User: The target is the Streptomyces copper chaperone PCu(A)C: MTLFTTRATDSTHTPSAARAALRSAAVPLLAGVLTLGCLTAWTATGNAGTPPRLRVTDGRILTASNTEVTAAFFTISNTGTTPDELTGVTGPAGLRAMVGRDVEVAEGAHRMEMAGAVTVPARGELRMAPTGVDVMVSPPPRLAPGDRLTFTLHFRDSGPVTVEAVAVRPGQLRP
The starting minibinder is: GRIEVDEDGVLRIYDDDDVRYAFLDEIDEEEYEDDDYFYFFVEDEDDGDEEPYRIKFSALLKALEAQ

Folding the sequences together gives this model.
């Protein structure tokens, strides 16, 4: 006569259930601690974001071929992780400076529209060019190639930045 | 849109239903390369405001040759 006790209760061991629950909680807790630790280390190293860090270079202004308007161009680099916005430009007294965007109206012909604010991308640059964003200056100052003119670029977060633009002829518009 | 130069040397710029006119002074062709731009104003006949325009030199030459 063989009497075998049926082993039907392996899943109901109370000590094992408590340990299984503890193990089940350990994974999300460990993941939570690791996530918090990584975020804390990330923040402590200054990677949570930096304000815009702008540098304005390569300022150029075209010697005018007419008495009405000319254009100025700047390159604005931003090494910060937060974008900024160029909200305006101020030239010397007696000059009106306005930031514009081009709109192509025919092949090779563009109309300039006033831009409200122009983004300087995080970790990037805003490079002004004839086919894009530029600064319209009116009336055009009397300039010879090599002359320098001081402009103030106004940024939403970085505030005013004063730079010089060097006069060049239209055909010499290059870095 | 399109551009053309009429018999009087006036630049016409067609922008949808509008036509814009610009008088171009003598251009020193030696100062410009094909990819360079010429800047000018076009006056809005309704309010006299001036709108800044620019034209690629090669497009201007093409319009001059087509007349």
């Amino acid at each position: 006569m063989t009497l075998f006790t049926t082993r039907a209760t392996d899943s109901t061991h109370t000590p094992s259930a408590a340990r299984a629950a503890l193990r089940s909680a350990a994974v999300p807790l460990l993941a939570g601690v690791l996530t918090l630790g990584c975020l804390t280390a990330w923040t402590a190293t200054g990677n949570a974001g930096t304000p815009p860090r702008l540098r304005v270079t390569d300022g150029r202004i075209l010697t005018a071929s007419n008495t009405e308007v000319t254009a100025a161009f700047f390159t604005i680099s931003n090494t910060g992780t937060t974008p900024d916005e160029l909200t305006g430009v101020t030239g010397p007294a007696g000059l009106r400076a306005m930031v514009g965007r081009d709109v192509e109206v025919a092949e090779g012909a563009h109309r300039m529209e006033m831009a409200g604010a122009v983004t300087v991308p995080a970790r990037g640059e805003l490079r002004m060019a004839p086919t894009g964003v530029d600064v319209m200056v009116s009336p055009p100052p009397r300039l010879a190639p090599g002359d320098r003119l001081t402009f103030t670029l106004h940024f939403r977060d970085s505030g005013p930045v004063t730079v010089e633009a060097v006069a060049v002829r239209p055909g010499q518009l290059r870095p | 849109g399109r551009i053309e130069v009429d018999e009087d040397g006036v630049l016409r710029i067609y922008d949808d239903d509008d036509v814009r006119y610009a008088f171009l002074d003598e251009i020193d062709e030696e100062e410009y390369e094909d990819d360079d731009y010429f800047y000018f104003f076009v006056e809005d006949e309704d309010d006299g405001d001036e709108e800044p325009y620019r034209i690629k030199f090669s497009a201007l030459l093409k319009a001059l040759e087509a007349q």

Advisor: All structures and binding effects here are computed, not measured.

User: Binder Asp36 grazes target Pro170 and Gly171, and Ala59 rests on target Gly108. Does Asp36Leu+Ala59Phe weaken binding?

Advisor: Yes, it is predicted to. No reliable complex emerges; phenylalanine may be too bulky beside Gly108, but either change could be responsible.

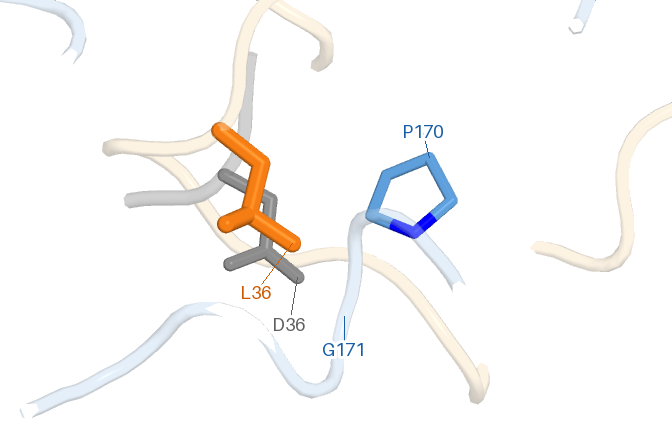
Asp36Leu near target Pro170 and Gly171, with the old side chain gray, the new one orange and target residues blue. In every panel, a dashed line is a polar contact in that particular model; the discussion ignores those that don't recur across predictions.

User: Glu51 skims target Arg111, while Tyr53 lies against it. Would Glu51Trp+Tyr53Gln bind less well than the parent sequence?

Advisor: Yes, less well in the model, with no dependable placement. Losing the ring against Arg111 is one possible cause.

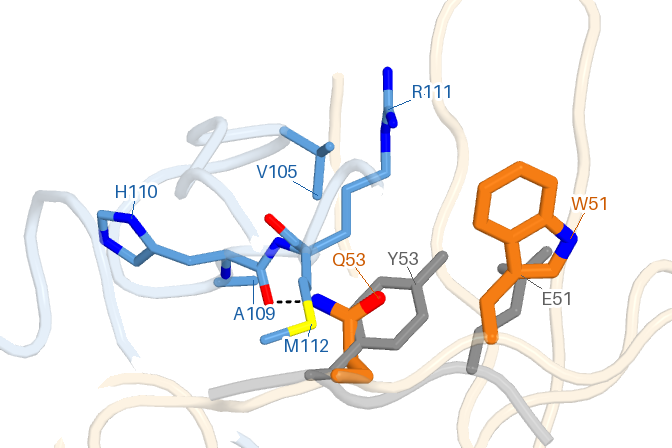
Glu51Trp+Tyr53Gln with target Val105, His110 and Arg111.

User: Tyr53 meets target Arg111; Arg54 touches target Asp102, His110, Met112 and Pro130 and forms a salt bridge with Asp134. Classify binding after Tyr53Phe+Arg54Leu as increased, decreased or unchanged.

Advisor: Greatly increased, by prediction, so this becomes the parent sequence. Phe53 covers target Val105, His110 and Arg111. Leu54 gives up the salt bridge but keeps the backbone hydrogen bond to His110 and the packing against Met112 and Pro130. This patch seems to suit nonpolar side chains, though neither change is isolated.

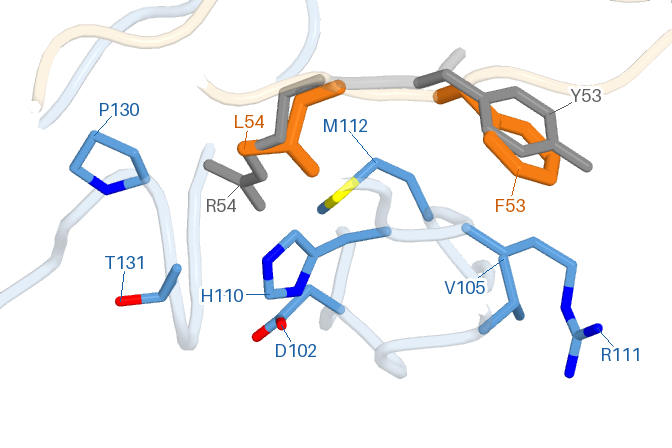
Tyr53Phe+Arg54Leu with target Val105, His110, Arg111, Met112 and Pro130.

User: Phe38 contacts target Asn66; Tyr39 touches target Leu62, Ala71 and Pro130 and hydrogen-bonds to Asp134. Is Phe38Ser+Tyr39Met expected to keep, gain or lose binding?

Advisor: Likely to lose a great deal. The binder shifts: Ser38 only brushes target Ser65, and Met39 meets target Val69, Thr70 and Ala71. Removing both rings may unseat this strand.

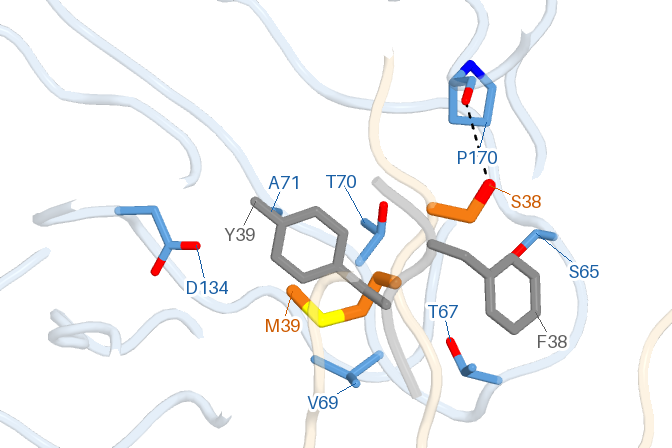
Phe38Ser+Tyr39Met with target Ser65, Val69, Thr70 and Ala71.

User: Phe41 lies on target Glu68 and Val69, and Leu54 on target His110, Met112 and Pro130. Is Phe41Asp+Leu54Tyr a weaker or stronger partner?

Advisor: Much weaker, the prediction suggests. Tyr54 reaches target Phe73 and Asp134, but Asp41 loses Val69 and puts a negative charge beside Glu68, which probably repels it.

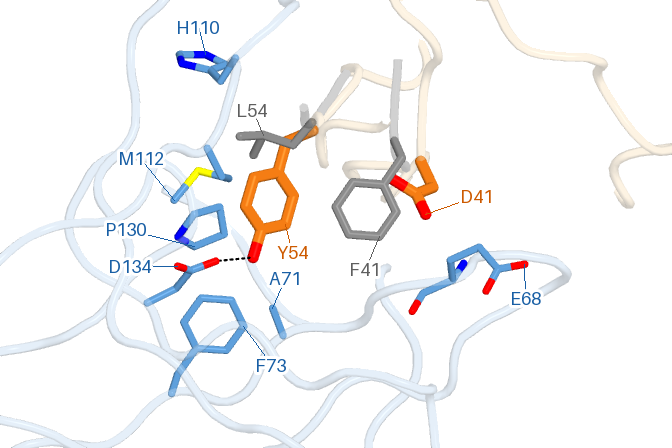
Phe41Asp+Leu54Tyr with target Glu68, Phe73 and Asp134.

User: Tyr39 contacts target Leu62, Ala71, Pro130 and Asp134; Pro52 sits against target Met112 and Met136. Does Tyr39Ile+Pro52Val weaken binding?

Advisor: No, predicted binding looks unaffected, and the parent sequence stays. Ile39 still meets Leu62 and Ala71, while Val52 keeps both methionines and adds target Val69. Other hydrophobic side chains can apparently serve here.

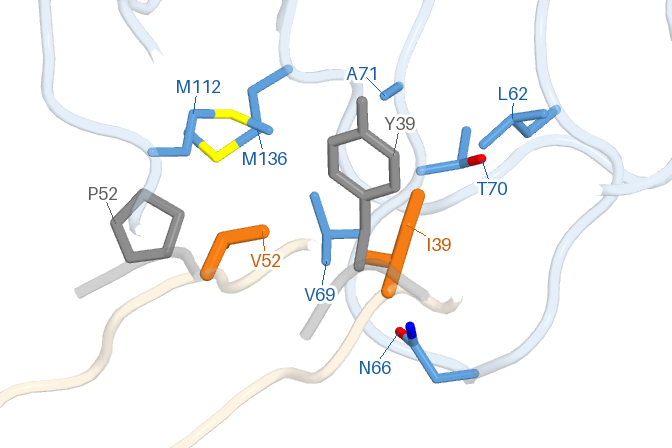
Tyr39Ile+Pro52Val with target Leu62, Ala71, Met112 and Met136.

User: Arg20 lies near the like-charged target Arg111, and Phe41 against target Glu68 and Val69. Would Arg20Asp+Phe41Tyr bind less well than the parent sequence?

Advisor: No, about as well in the model, and it is not adopted. Asp20 forms a salt bridge with Arg111, and Tyr41 adds a hydrogen bond to target Ser138. These bonds may only repay the cost of shedding water.

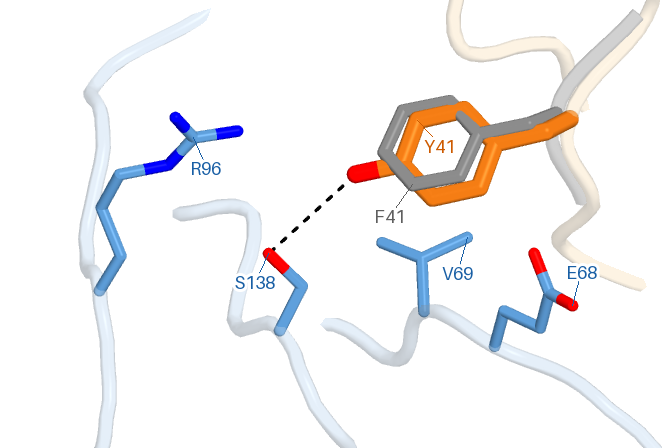
Phe41Tyr with target Glu68, Val69 and Ser138.

User: Phe40 brushes target Glu68 and Val69; Glu43 has no lasting target contact. How would you classify the effect of Phe40Val+Glu43Tyr?

Advisor: Predicted binding is increased, and both changes join the parent sequence. Val40 remains peripheral, while Tyr43 hydrogen-bonds to Glu68. That bond and one fewer negative charge may help, although Val40 could contribute too.

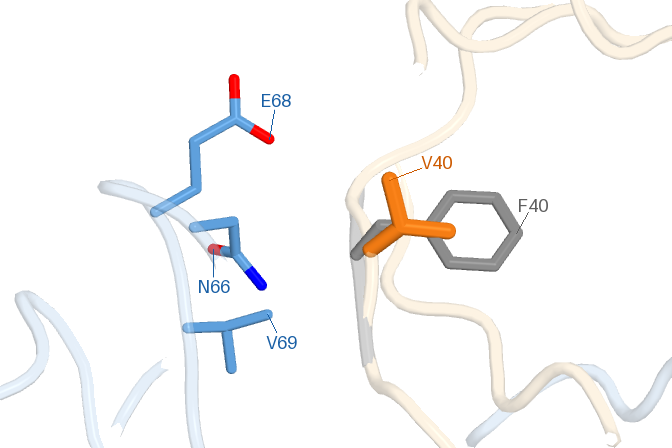
Phe40Val with target Asn66, Glu68 and Val69.

User: Ile13 grazes target Val105 and Ala109; Lys56 pairs its backbone with target Gly108. Should Ile13Phe+Lys56Gln keep, gain or lose binding?

Advisor: A large loss is expected. Gln56 keeps the pairing, but Phe13 now presses on Ala109 while binder Ile55 loses it, and two salt bridges to target Arg174 disappear. The larger ring may displace its neighbors.

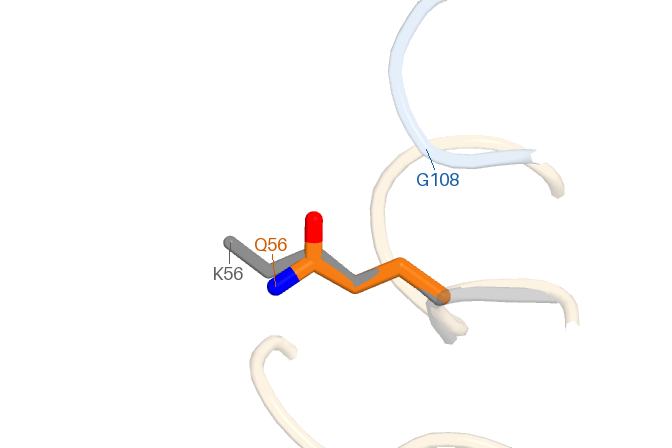
Lys56Gln with target Gly108.

User: Gly1 lightly touches target Val105 and Ala106; Ile55 rests on target Ala109. Is Gly1Ile+Ile55Asn a weaker or stronger partner?

Advisor: Far weaker, as modelled, with no trustworthy arrangement. Polar asparagine plausibly suits Ala109's methyl group poorly, though its effect is not isolated.

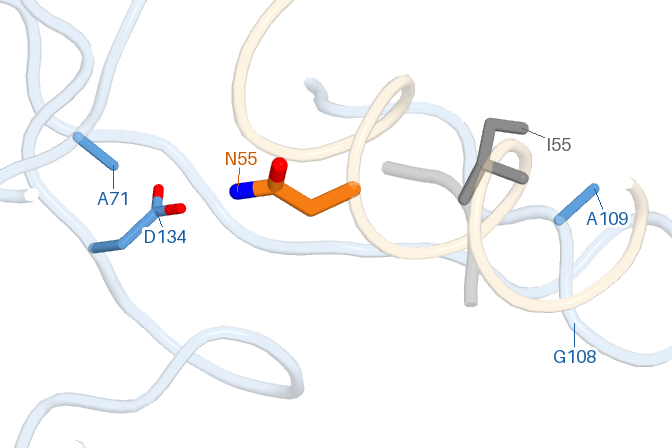
Ile55Asn, overlaid on the parent's pose, with target Gly108 and Ala109.

User: Asp28 has no stable target contact; Leu54 shares a backbone hydrogen bond with target His110. Does Asp28Glu+Leu54Pro weaken binding?

Advisor: Yes, severely in the prediction, leaving the binder's position uncertain. Proline lacks an amide hydrogen and constrains the backbone, so it probably disrupts strand pairing here.

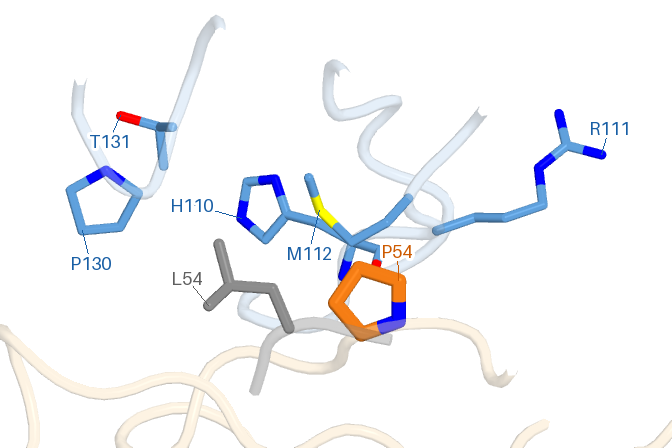
Leu54Pro, overlaid on the parent's pose, with target His110, Met112 and Pro130.

User: Tyr37 covers target Pro130 and Thr131; Glu51 now leans on target Arg111. Would Tyr37Ile+Glu51Phe bind less well than the parent sequence?

Advisor: Yes, far less well by computation, and no convincing complex forms. Isoleucine may lack the ring's reach, and a helpful charge near Arg111 may be lost.

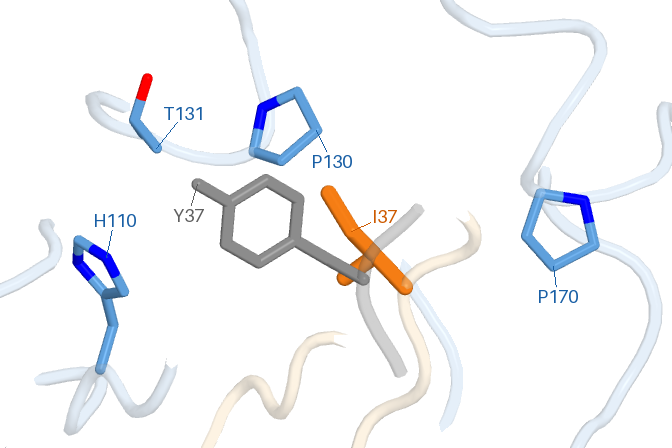
Tyr37Ile with target Pro130 and Thr131.

User: Arg20 remains near target Arg111; Glu26 skims target Ser65 and Thr67. Is binding increased, decreased or unchanged by Arg20Val+Glu26Leu?

Advisor: Sharply decreased, in the model. Neither new residue holds a target contact; binder Glu51 gains a salt bridge to Arg111, and binder Asp36 leaves target Pro170. These contacts do not explain so large a drop.

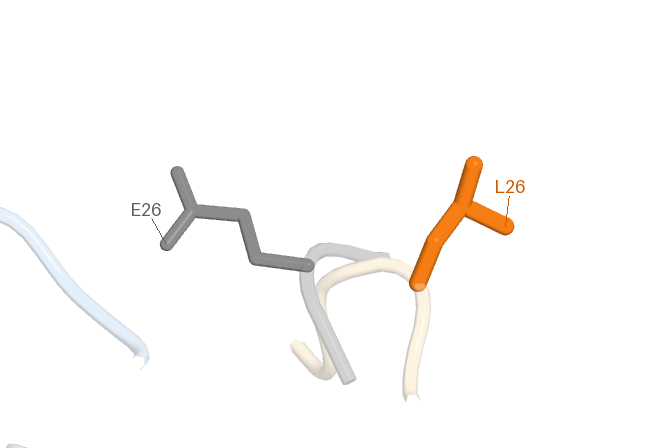
Glu26Leu, with the parent overlaid on the new pose and no target residue close enough to draw.

User: Phe41 contacts target Glu68 and Val69, and Phe53 target Val105, His110 and Arg111. Is Phe41Asn+Phe53Asp expected to keep, gain or lose binding?

Advisor: Likely to lose heavily, with no credible docking. Small polar groups probably cannot replace the packing of two rings.

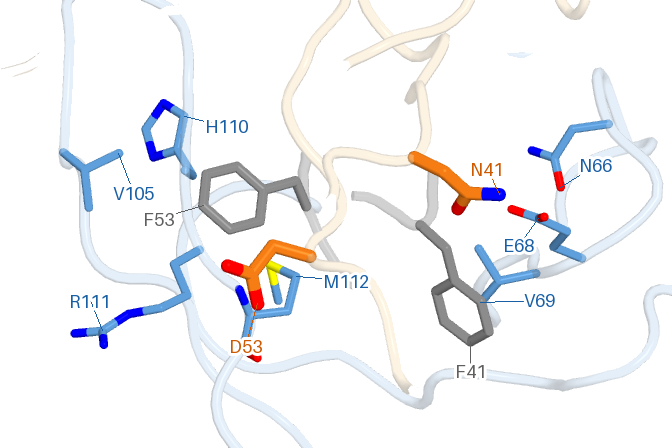
Phe41Asn+Phe53Asp, overlaid on the parent's pose, with target Glu68, Val69, Val105 and Arg111.

User: Neither Glu29 nor Asp49 consistently touches the target. Is Glu29Phe+Asp49Glu a weaker or stronger partner?

Advisor: Stronger, the prediction suggests, and both changes are kept. Neither new residue makes steady contact either, so the gain is unexplained.

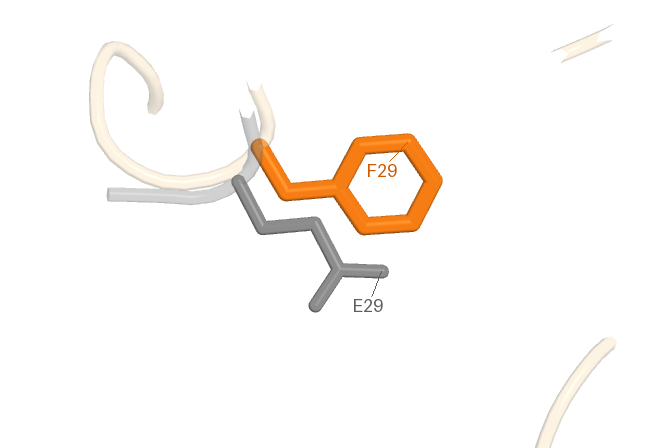
Glu29Phe, with no target residue close enough to draw.

User: Which design comes out best?

Advisor: The one combining Tyr53Phe+Arg54Leu, Phe40Val+Glu43Tyr and Glu29Phe+Asp49Glu, which has a confidently modelled interface and is predicted to bind far better than the start: GRIEVDEDGVLRIYDDDDVRYAFLDEIDFEEYEDDDYFYVFVYDEDDGEEEPFLIKFSALLKALEAQ

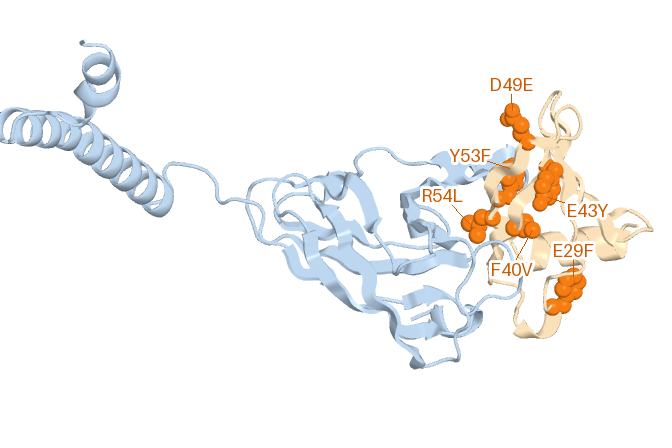
The final complex, with the target pale blue, the binder pale orange and side chains that differ from the start as orange spheres.

User: What does this target want from a binder?

Advisor: The predictions favor a strand, binder residues 52 to 56, that pairs its backbone with target Met112, His110 and Gly108. Its preferred side chains are nonpolar: proline or valine at 52, phenylalanine at 53, leucine at 54 and isoleucine at 55.

On the neighboring strand, they favor tyrosine at 37 over target Pro130, tyrosine or isoleucine at 39 against target Leu62 and Ala71, an aromatic ring at 41 on target Val69, and tyrosine at 43 bonding to target Glu68.

They disfavor proline at 54, small polar or acidic residues at 41, glutamine or aspartate at 53, asparagine at 55, and extra bulk at 13 or 59. Because the changes come in pairs, each single-position preference remains an inference.